Q: One glutamate on a helix of the chloroplast ATP synthase epsilon chain takes hydrogen bonds from four side chains of a designed nanobody. That protein is the target, and residues are numbered sequentially along each chain, with no antibody scheme.

The target is: MSFQVRIIAPNGIIWDSEAEEIILSTNTGKIGVLTNHTSLLTGLDIGTIRIRALNNQWNTLALMSGFAVIKDNVATIIVSEAENGANIKSEEAQTQLEEAKSYFNTAKGTKNEVEANLAVKRAETRLKASQNL

The starting binder is: QVQLVESGGGLVQAGGSLRLSCAASGRTDSIYYMAWFRQAPGKEREFVAAVAKSGNTYYADSVKGRFTISRDNAKNTVFLQMNSLKPEDTAVYYCAAQRNINNPGNPSNYDYWGQGTQVTVSS

This is the structural model for those sequences.
């Protein structure tokens, strides 16, 4: 049994394929979605989506803020940014994470702290996706 | 708030070199990444290279080893040294700047853009 998964960002459709399972990072925690899941509208935090394809292979994408609608065996994910982890160079993602962490250490206790923390979360997410984790 | 002005574009033979410059003016103290993107007719704008305030550099695979990005933080200027130019490098090259520390290869993360400078590589 499968359902359609569509991931849409401002630059187009990033993913459009059938899946047996997805794991979403919602504002309230991770949820697993299988076929025939009840209707759901949820906010998505900065995090990964893991998608189990029909060949039992997992794919991981980095998602920034957005929302997901699950209805009638279709998961529609609309986000501000999405990247397939296969297209992310792990070494570059690691370097970007270290830059974000360094900036966050100087931003603690300042007006920039919230944005600096978000930069770390985005970089961690991209690295995790690049590692298919 | 921030203005970016490119210079150095032009016509060059394949195998030749060009150096692009981009000067930033205005409220430049918050700029973290400066980058070059390019757009050929009928194609999407694509990432070329970026340099962080820290000095770390990032390159598209298509230009790695041929292009060098560098940055003068005191003058708020970024340079792109383009060597071993190919006809497929023909495009309008745009300078861009990002205040945040977001993915430097994603054009949606850039707050400020220059007007572009044409680079044409003849065979």
């Amino acid at each position: 049994m499968s359902f359609q998964v569509r991931i849409i960002a401002p630059n187009g459709i990033i993913w459009d394929s059938e899946a047996e399972e997805i794991i979403l990072s919602t504002n309230t925690g991770k949820i697993g979605v299988l076929t025939n899941h009840t209707s759901l509208l949820t906010g998505l935090d900065i995090g990964t989506i893991r998608i189990r394809a029909l060949n039992n292979q997992w794919n991981t994408l980095a998602l920034m803020s957005g929302f997901a609608v699950i209805k009638d065996n279709v998961a529609t994910i609309i986000v501000s940014e999405a990247e397939n982890g296969a297209n992310i160079k792990s070494e570059e993602a690691q370097t970007q994470l270290e830059e974000a962490k360094s900036y966050f250490n100087t931003a603690k206790g300042t007006k920039n702290e919230v944005e600096a923390n978000l930069a770390v979360k985005r970089a961690e997410t991209r690295l995790k996706a690049s590692q298919n984790l | 708030q921030v203005q970016l002005v490119e210079s150095g574009g032009g016509l060059v033979q394949a195998g030749g070199s060009l150096r692009l410059s981009c000067a930033a003016s205005g409220r430049t103290d918050s700029i973290y990444y400066m980058a070059w993107f390019r757009q050929a007719p009928g194609k999407e704008r694509e990432f070329v290279a970026a340099v962080a305030k820290s000095g770390n550099t990032y390159y598209a695979d298509s230009v790695k080893g041929r292009f060098t990005i560098s940055r003068d933080n005191a003058k708020n200027t970024v340079f792109l040294q383009m060597n071993s130019l190919k006809p497929e490098d023909t495009a309008v090259y745009y300078c861009a700047a990002q205040r945040n520390i977001n993915n430097p290869g994603n054009p949606s993360n850039y707050d400020y853009w220059g007007q572009g400078t044409q680079v044409t590589v003849s065979s």

What kind of evidence is there?

A: Every structure and outcome here is a computed prediction, with no binding measured. Each mutant is compared with the template, the best design up to that point.

Q: In the binder's CDR2, Asn56 lies against target Thr95 and hydrogen-bonds to that glutamate, Glu99. What does N56W do?

A: It is expected to reduce affinity. The mutant has no reliable placement, so its contacts are unknown, but a bulky indole may fit poorly where a small amide donates a bond.

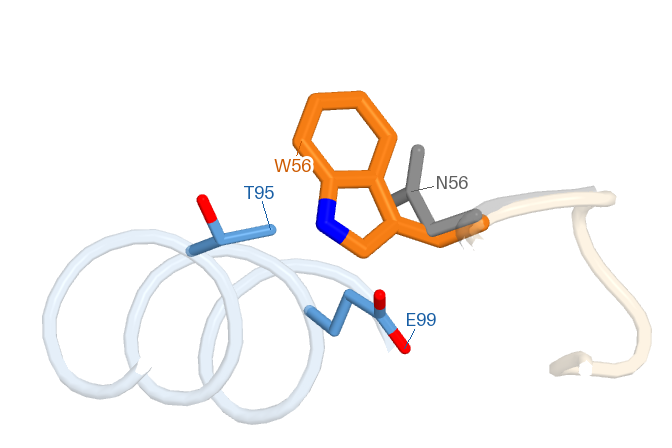
N56W is laid onto the template's pose near target Thr95 and Glu99, with the old side chain gray, the new one orange and target residues blue. Dashes in these pictures mark polar contacts in a single prediction; a bond that most other predictions lack is treated as absent in the text.

Q: Binder Tyr58 rests on target Glu92 and Gln96 and also bonds to Glu99. How about Y58L?

A: This replacement is predicted to destabilize the complex. The pose is uncertain, though leucine plainly lacks both the flat ring and the hydroxyl.

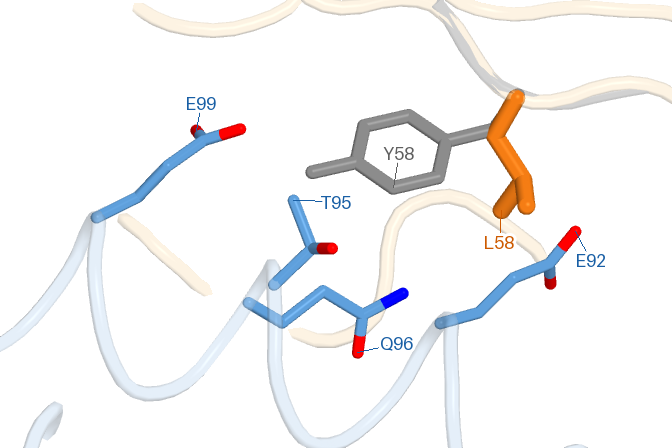
Y58L is overlaid on the template's pose beside target Glu92, Thr95, Gln96 and Glu99.

Q: And S54Y, at a CDR2 serine that only grazes target Glu99?

A: Reduced affinity is expected. No dependable pose emerges, and crowding by the larger ring is only a guess.

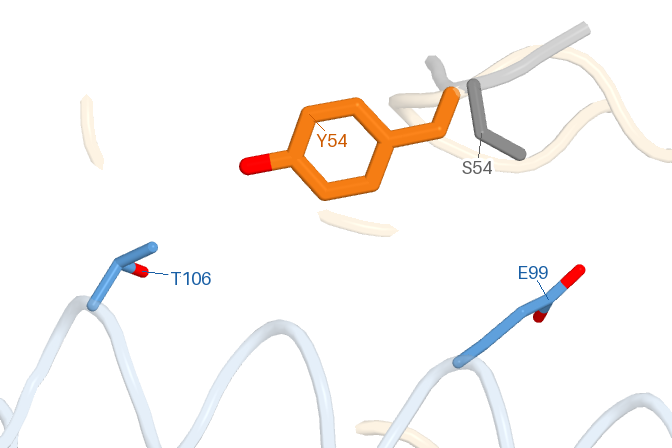
S54Y appears with target Glu99 and Thr106.

Q: Ser30 in CDR1 has no lasting contact with the target. What happens with S30D?

A: It is predicted to destabilize the complex. The placement is unclear, and contacts don't explain the result. An added negative charge may be unwelcome near such an acidic site.

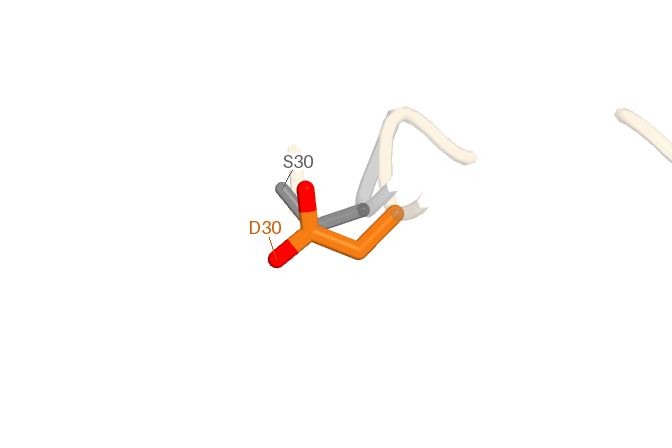
S30D is laid onto the template's pose, with no target residue close enough to draw.

Q: Back at binder Asn56, on target Thr95 and Glu99, what about N56L?

A: Leucine is also expected to reduce affinity, and it leaves the pose unresolved. Since it is close to asparagine in size, losing the amide could explain both replacements here.

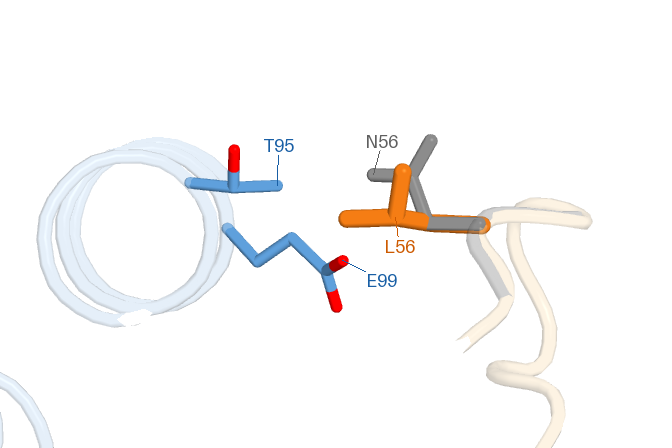
N56L is overlaid on the template's pose by target Thr95 and Glu99.

Q: In CDR3, Asn103 hydrogen-bonds to target Glu83 and leans on Arg126. What follows from N103G?

A: The prediction is a less stable complex, with no trustworthy pose. Glycine removes the side chain and may also loosen the loop.

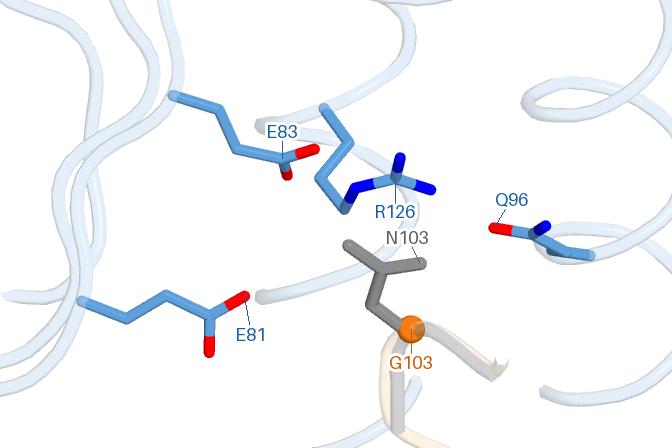
N103G is laid onto the template's pose among target Glu81, Glu83, Gln96 and Arg126.

Q: Ala52 in CDR2 just brushes target Glu99. How does A52R fare?

A: It is expected to reduce affinity, despite the complementary charge. The arginine cannot be placed with confidence and perhaps lacks room.

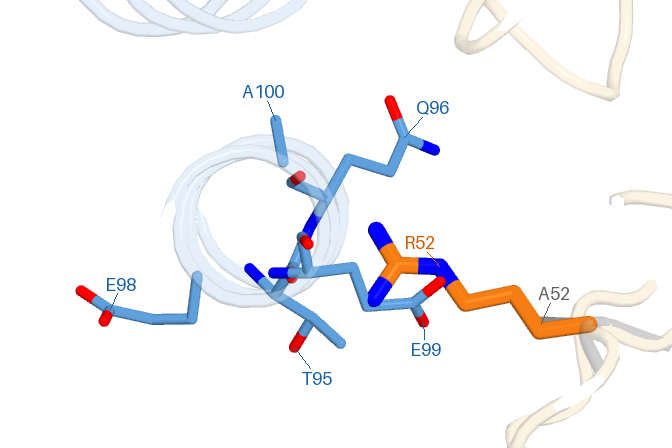
A52R is overlaid on the template's pose near target Thr95, Gln96 and Glu99.

Q: Suppose Y58Q comes with N102W. Binder Tyr58 touches target Glu92, Gln96 and Glu99, while Asn102 in CDR3 bonds to target Arg122.

A: Together they are predicted to destabilize the complex. The pose is doubtful, and the blame cannot be assigned to either replacement.

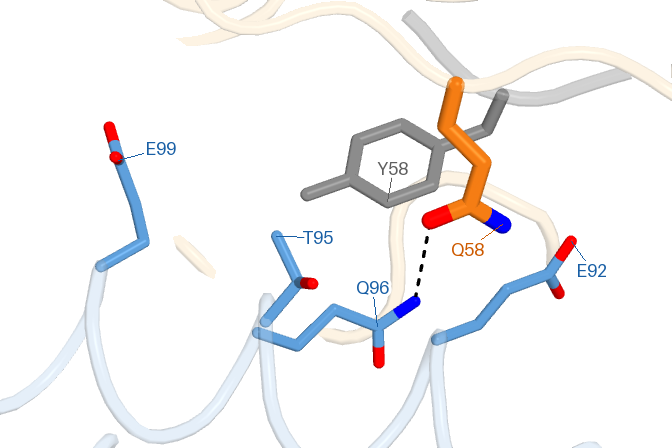
Y58Q appears with target Glu92, Thr95, Gln96 and Glu99.

Q: What about Y33F with Y58L? Both tyrosines, in CDR1 and CDR2 respectively, hydrogen-bond to target Glu99.

A: Affinity is expected to fall, again without a settled pose. Two hydroxyls go, but Y58L is already unfavorable alone, so the effect of Y33F is unknown.

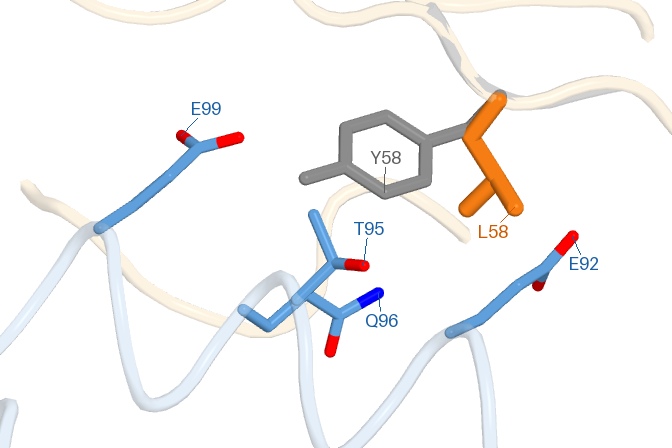
Y58L from the double mutant is laid onto the template's pose beside target Glu92, Thr95, Gln96 and Glu99.

Q: So the template is still the starting design. Its Gly105, in CDR3, makes no consistent target contact. What does G105R do?

A: It is expected to enhance affinity greatly, and this mutant becomes the template. Binder Arg105 forms a salt bridge with target Glu92. It also nears the positive charge of target Lys89, but the attraction apparently outweighs that repulsion.

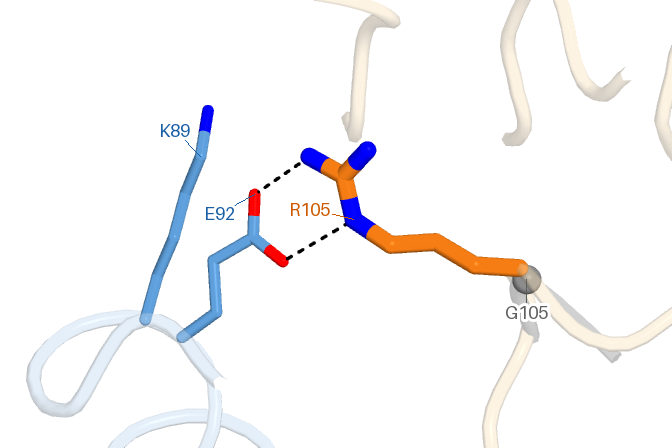
G105R appears with target Lys89 and Glu92.

Q: In this template, Tyr32 of CDR1 lies against target Glu99. And Y32T?

A: It is predicted to stabilize the complex substantially and is carried forward. Thr32 meets target Tyr103, while binder Tyr33 and the backbone of binder Ile101 gain hydrogen bonds to target Gln96. Binder Tyr58 loses its packing with target Gln96, as does binder Asn102 with target Arg122. The smaller side chain probably lets the loops settle differently along the helix.

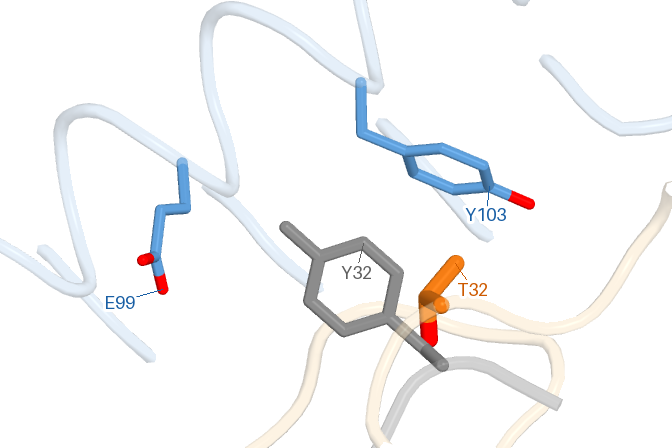
Y32T is shown beside target Glu99 and Tyr103.

Q: Binder Asn102 still hydrogen-bonds to target Arg122. What comes of N102I?

A: A large drop in affinity is expected. Isoleucine rests against Arg122, and its backbone bonds to target Gln96, but its side chain cannot accept a hydrogen bond from the arginine. That loss is the likely cost.

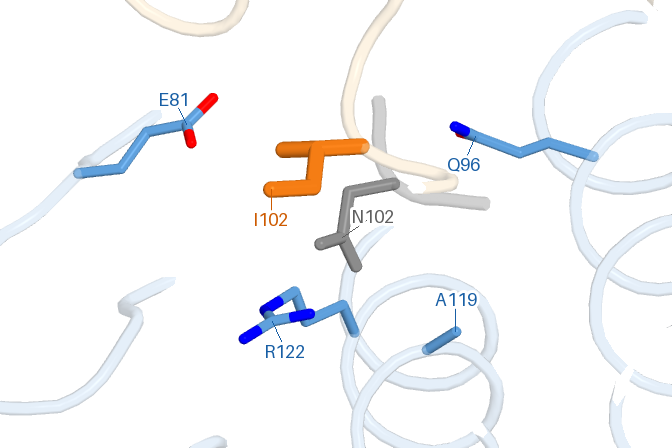
N102I is shown among target Glu81, Gln96, Ala119 and Arg122.

Q: Asn106 in CDR3 hydrogen-bonds to target Glu81. How about N106G?

A: Predicted affinity is essentially unchanged, and the template keeps its asparagine. Glycine has no persistent contact, which suggests that this bond adds little.

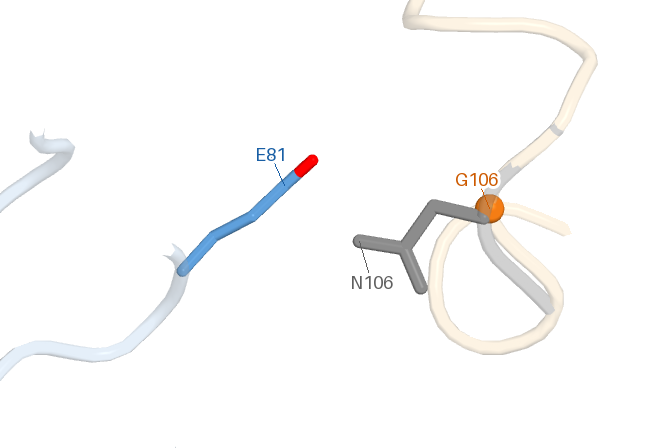
N106G appears next to target Glu81.

Q: What does N103G do in the present template, where binder Asn103 bonds to target Glu81 and Glu83 and touches Arg126?

A: It is predicted to destabilize the complex severely. Glycine loses those contacts, and the bonds from binder Tyr33 and Ile101 to target Gln96 vanish too, although binder Ser54 gains one to target Glu99. The asparagine may help position the whole loop.

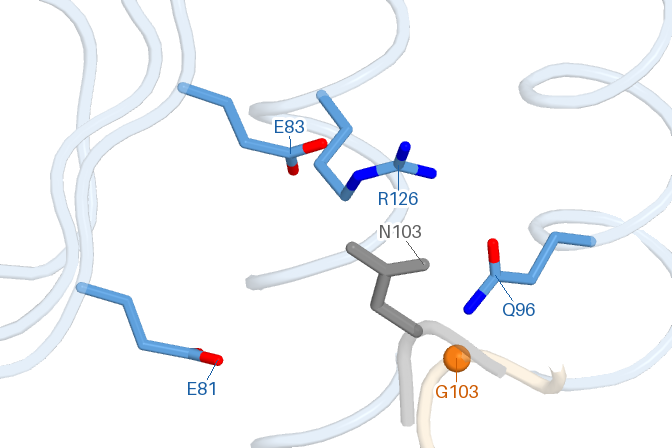
N103G is shown with target Glu81, Glu83, Gln96 and Arg126.

Q: Take I101S with N109Y, both in CDR3. Ile101 contacts target Glu99, Ala100 and Tyr103, with a backbone bond to Gln96, while binder Asn109 hardly reaches target Glu81.

A: The pair is expected to enhance affinity, and both enter the template. Binder Tyr109 hydrogen-bonds to target Glu81 and lies against it and Arg122. Binder Ser101 stays on target Ala100 and Tyr103.

Elsewhere, binder Asn100 gains packing and a hydrogen bond with target Tyr103, and binder Ser54 bonds to target Glu99. Binder Tyr33 and Tyr58 lose their bonds to Glu99, and Tyr33 also loses its bond to target Gln96. The new tyrosine's reach may help, but neither replacement can be credited alone.

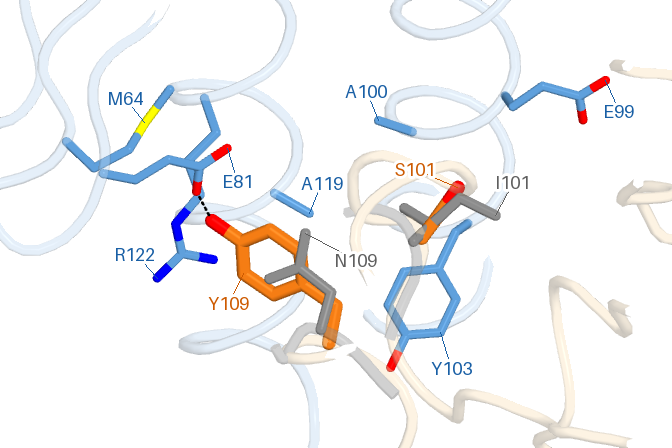
I101S and N109Y appear with target residues including Glu81, Ala100, Tyr103 and Arg122.

Q: And N106H, where the binder's asparagine still bonds to target Glu81?

A: A less stable complex is predicted. Histidine touches Glu81 without the hydrogen bond. Glycine is tolerated in the earlier template, so the ring's bulk seems a likelier cause than the missing bond.

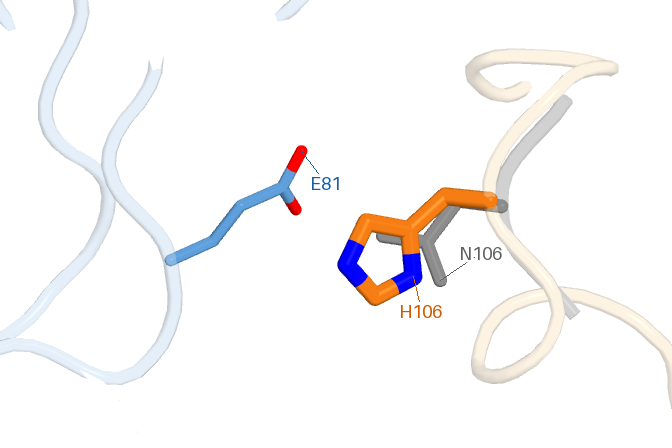
N106H is shown beside target Glu81.

Q: Which design comes out best overall?

A: The one carrying Y32T, I101S, G105R and N109Y. Its modelled interface is confident, and its affinity is expected to be far higher than that of the starting binder.

Its sequence is: QVQLVESGGGLVQAGGSLRLSCAASGRTDSITYMAWFRQAPGKEREFVAAVAKSGNTYYADSVKGRFTISRDNAKNTVFLQMNSLKPEDTAVYYCAAQRNSNNPRNPSYYDYWGQGTQVTVSS

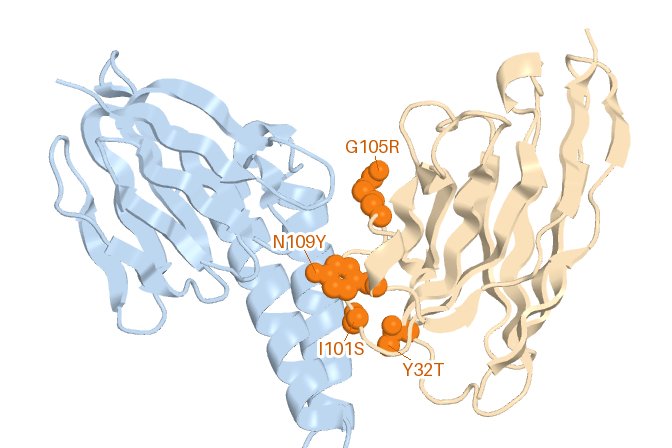
The whole final complex shows the target in pale blue and the binder in pale orange, with side chains that differ from the start as orange spheres.

Q: What does this target want from a binder?

A: The predictions favor polar partners for its charged surface, especially from CDR3. They favor arginine at binder position 105 for target Glu92, a hydrogen-bond acceptor like binder Asn102 for target Arg122, and binder Asn103 beside target Arg126. Near target Tyr103 they favor the binder's small Thr32, and also its Ser101 when paired with Tyr109, which reaches target Glu81 and Arg122. In CDR2 they favor keeping Asn56 bonded to target Glu99, and the ring of Tyr58 over target Glu92 and Gln96.

On the binder, they argue against large side chains at 52 and 54, hydrophobic replacements at 56 and 102, glycine at 103, aspartate at 30 and histidine at 106. The evidence for CDR2 and position 30 is less informative, since those mutants have no reliable poses.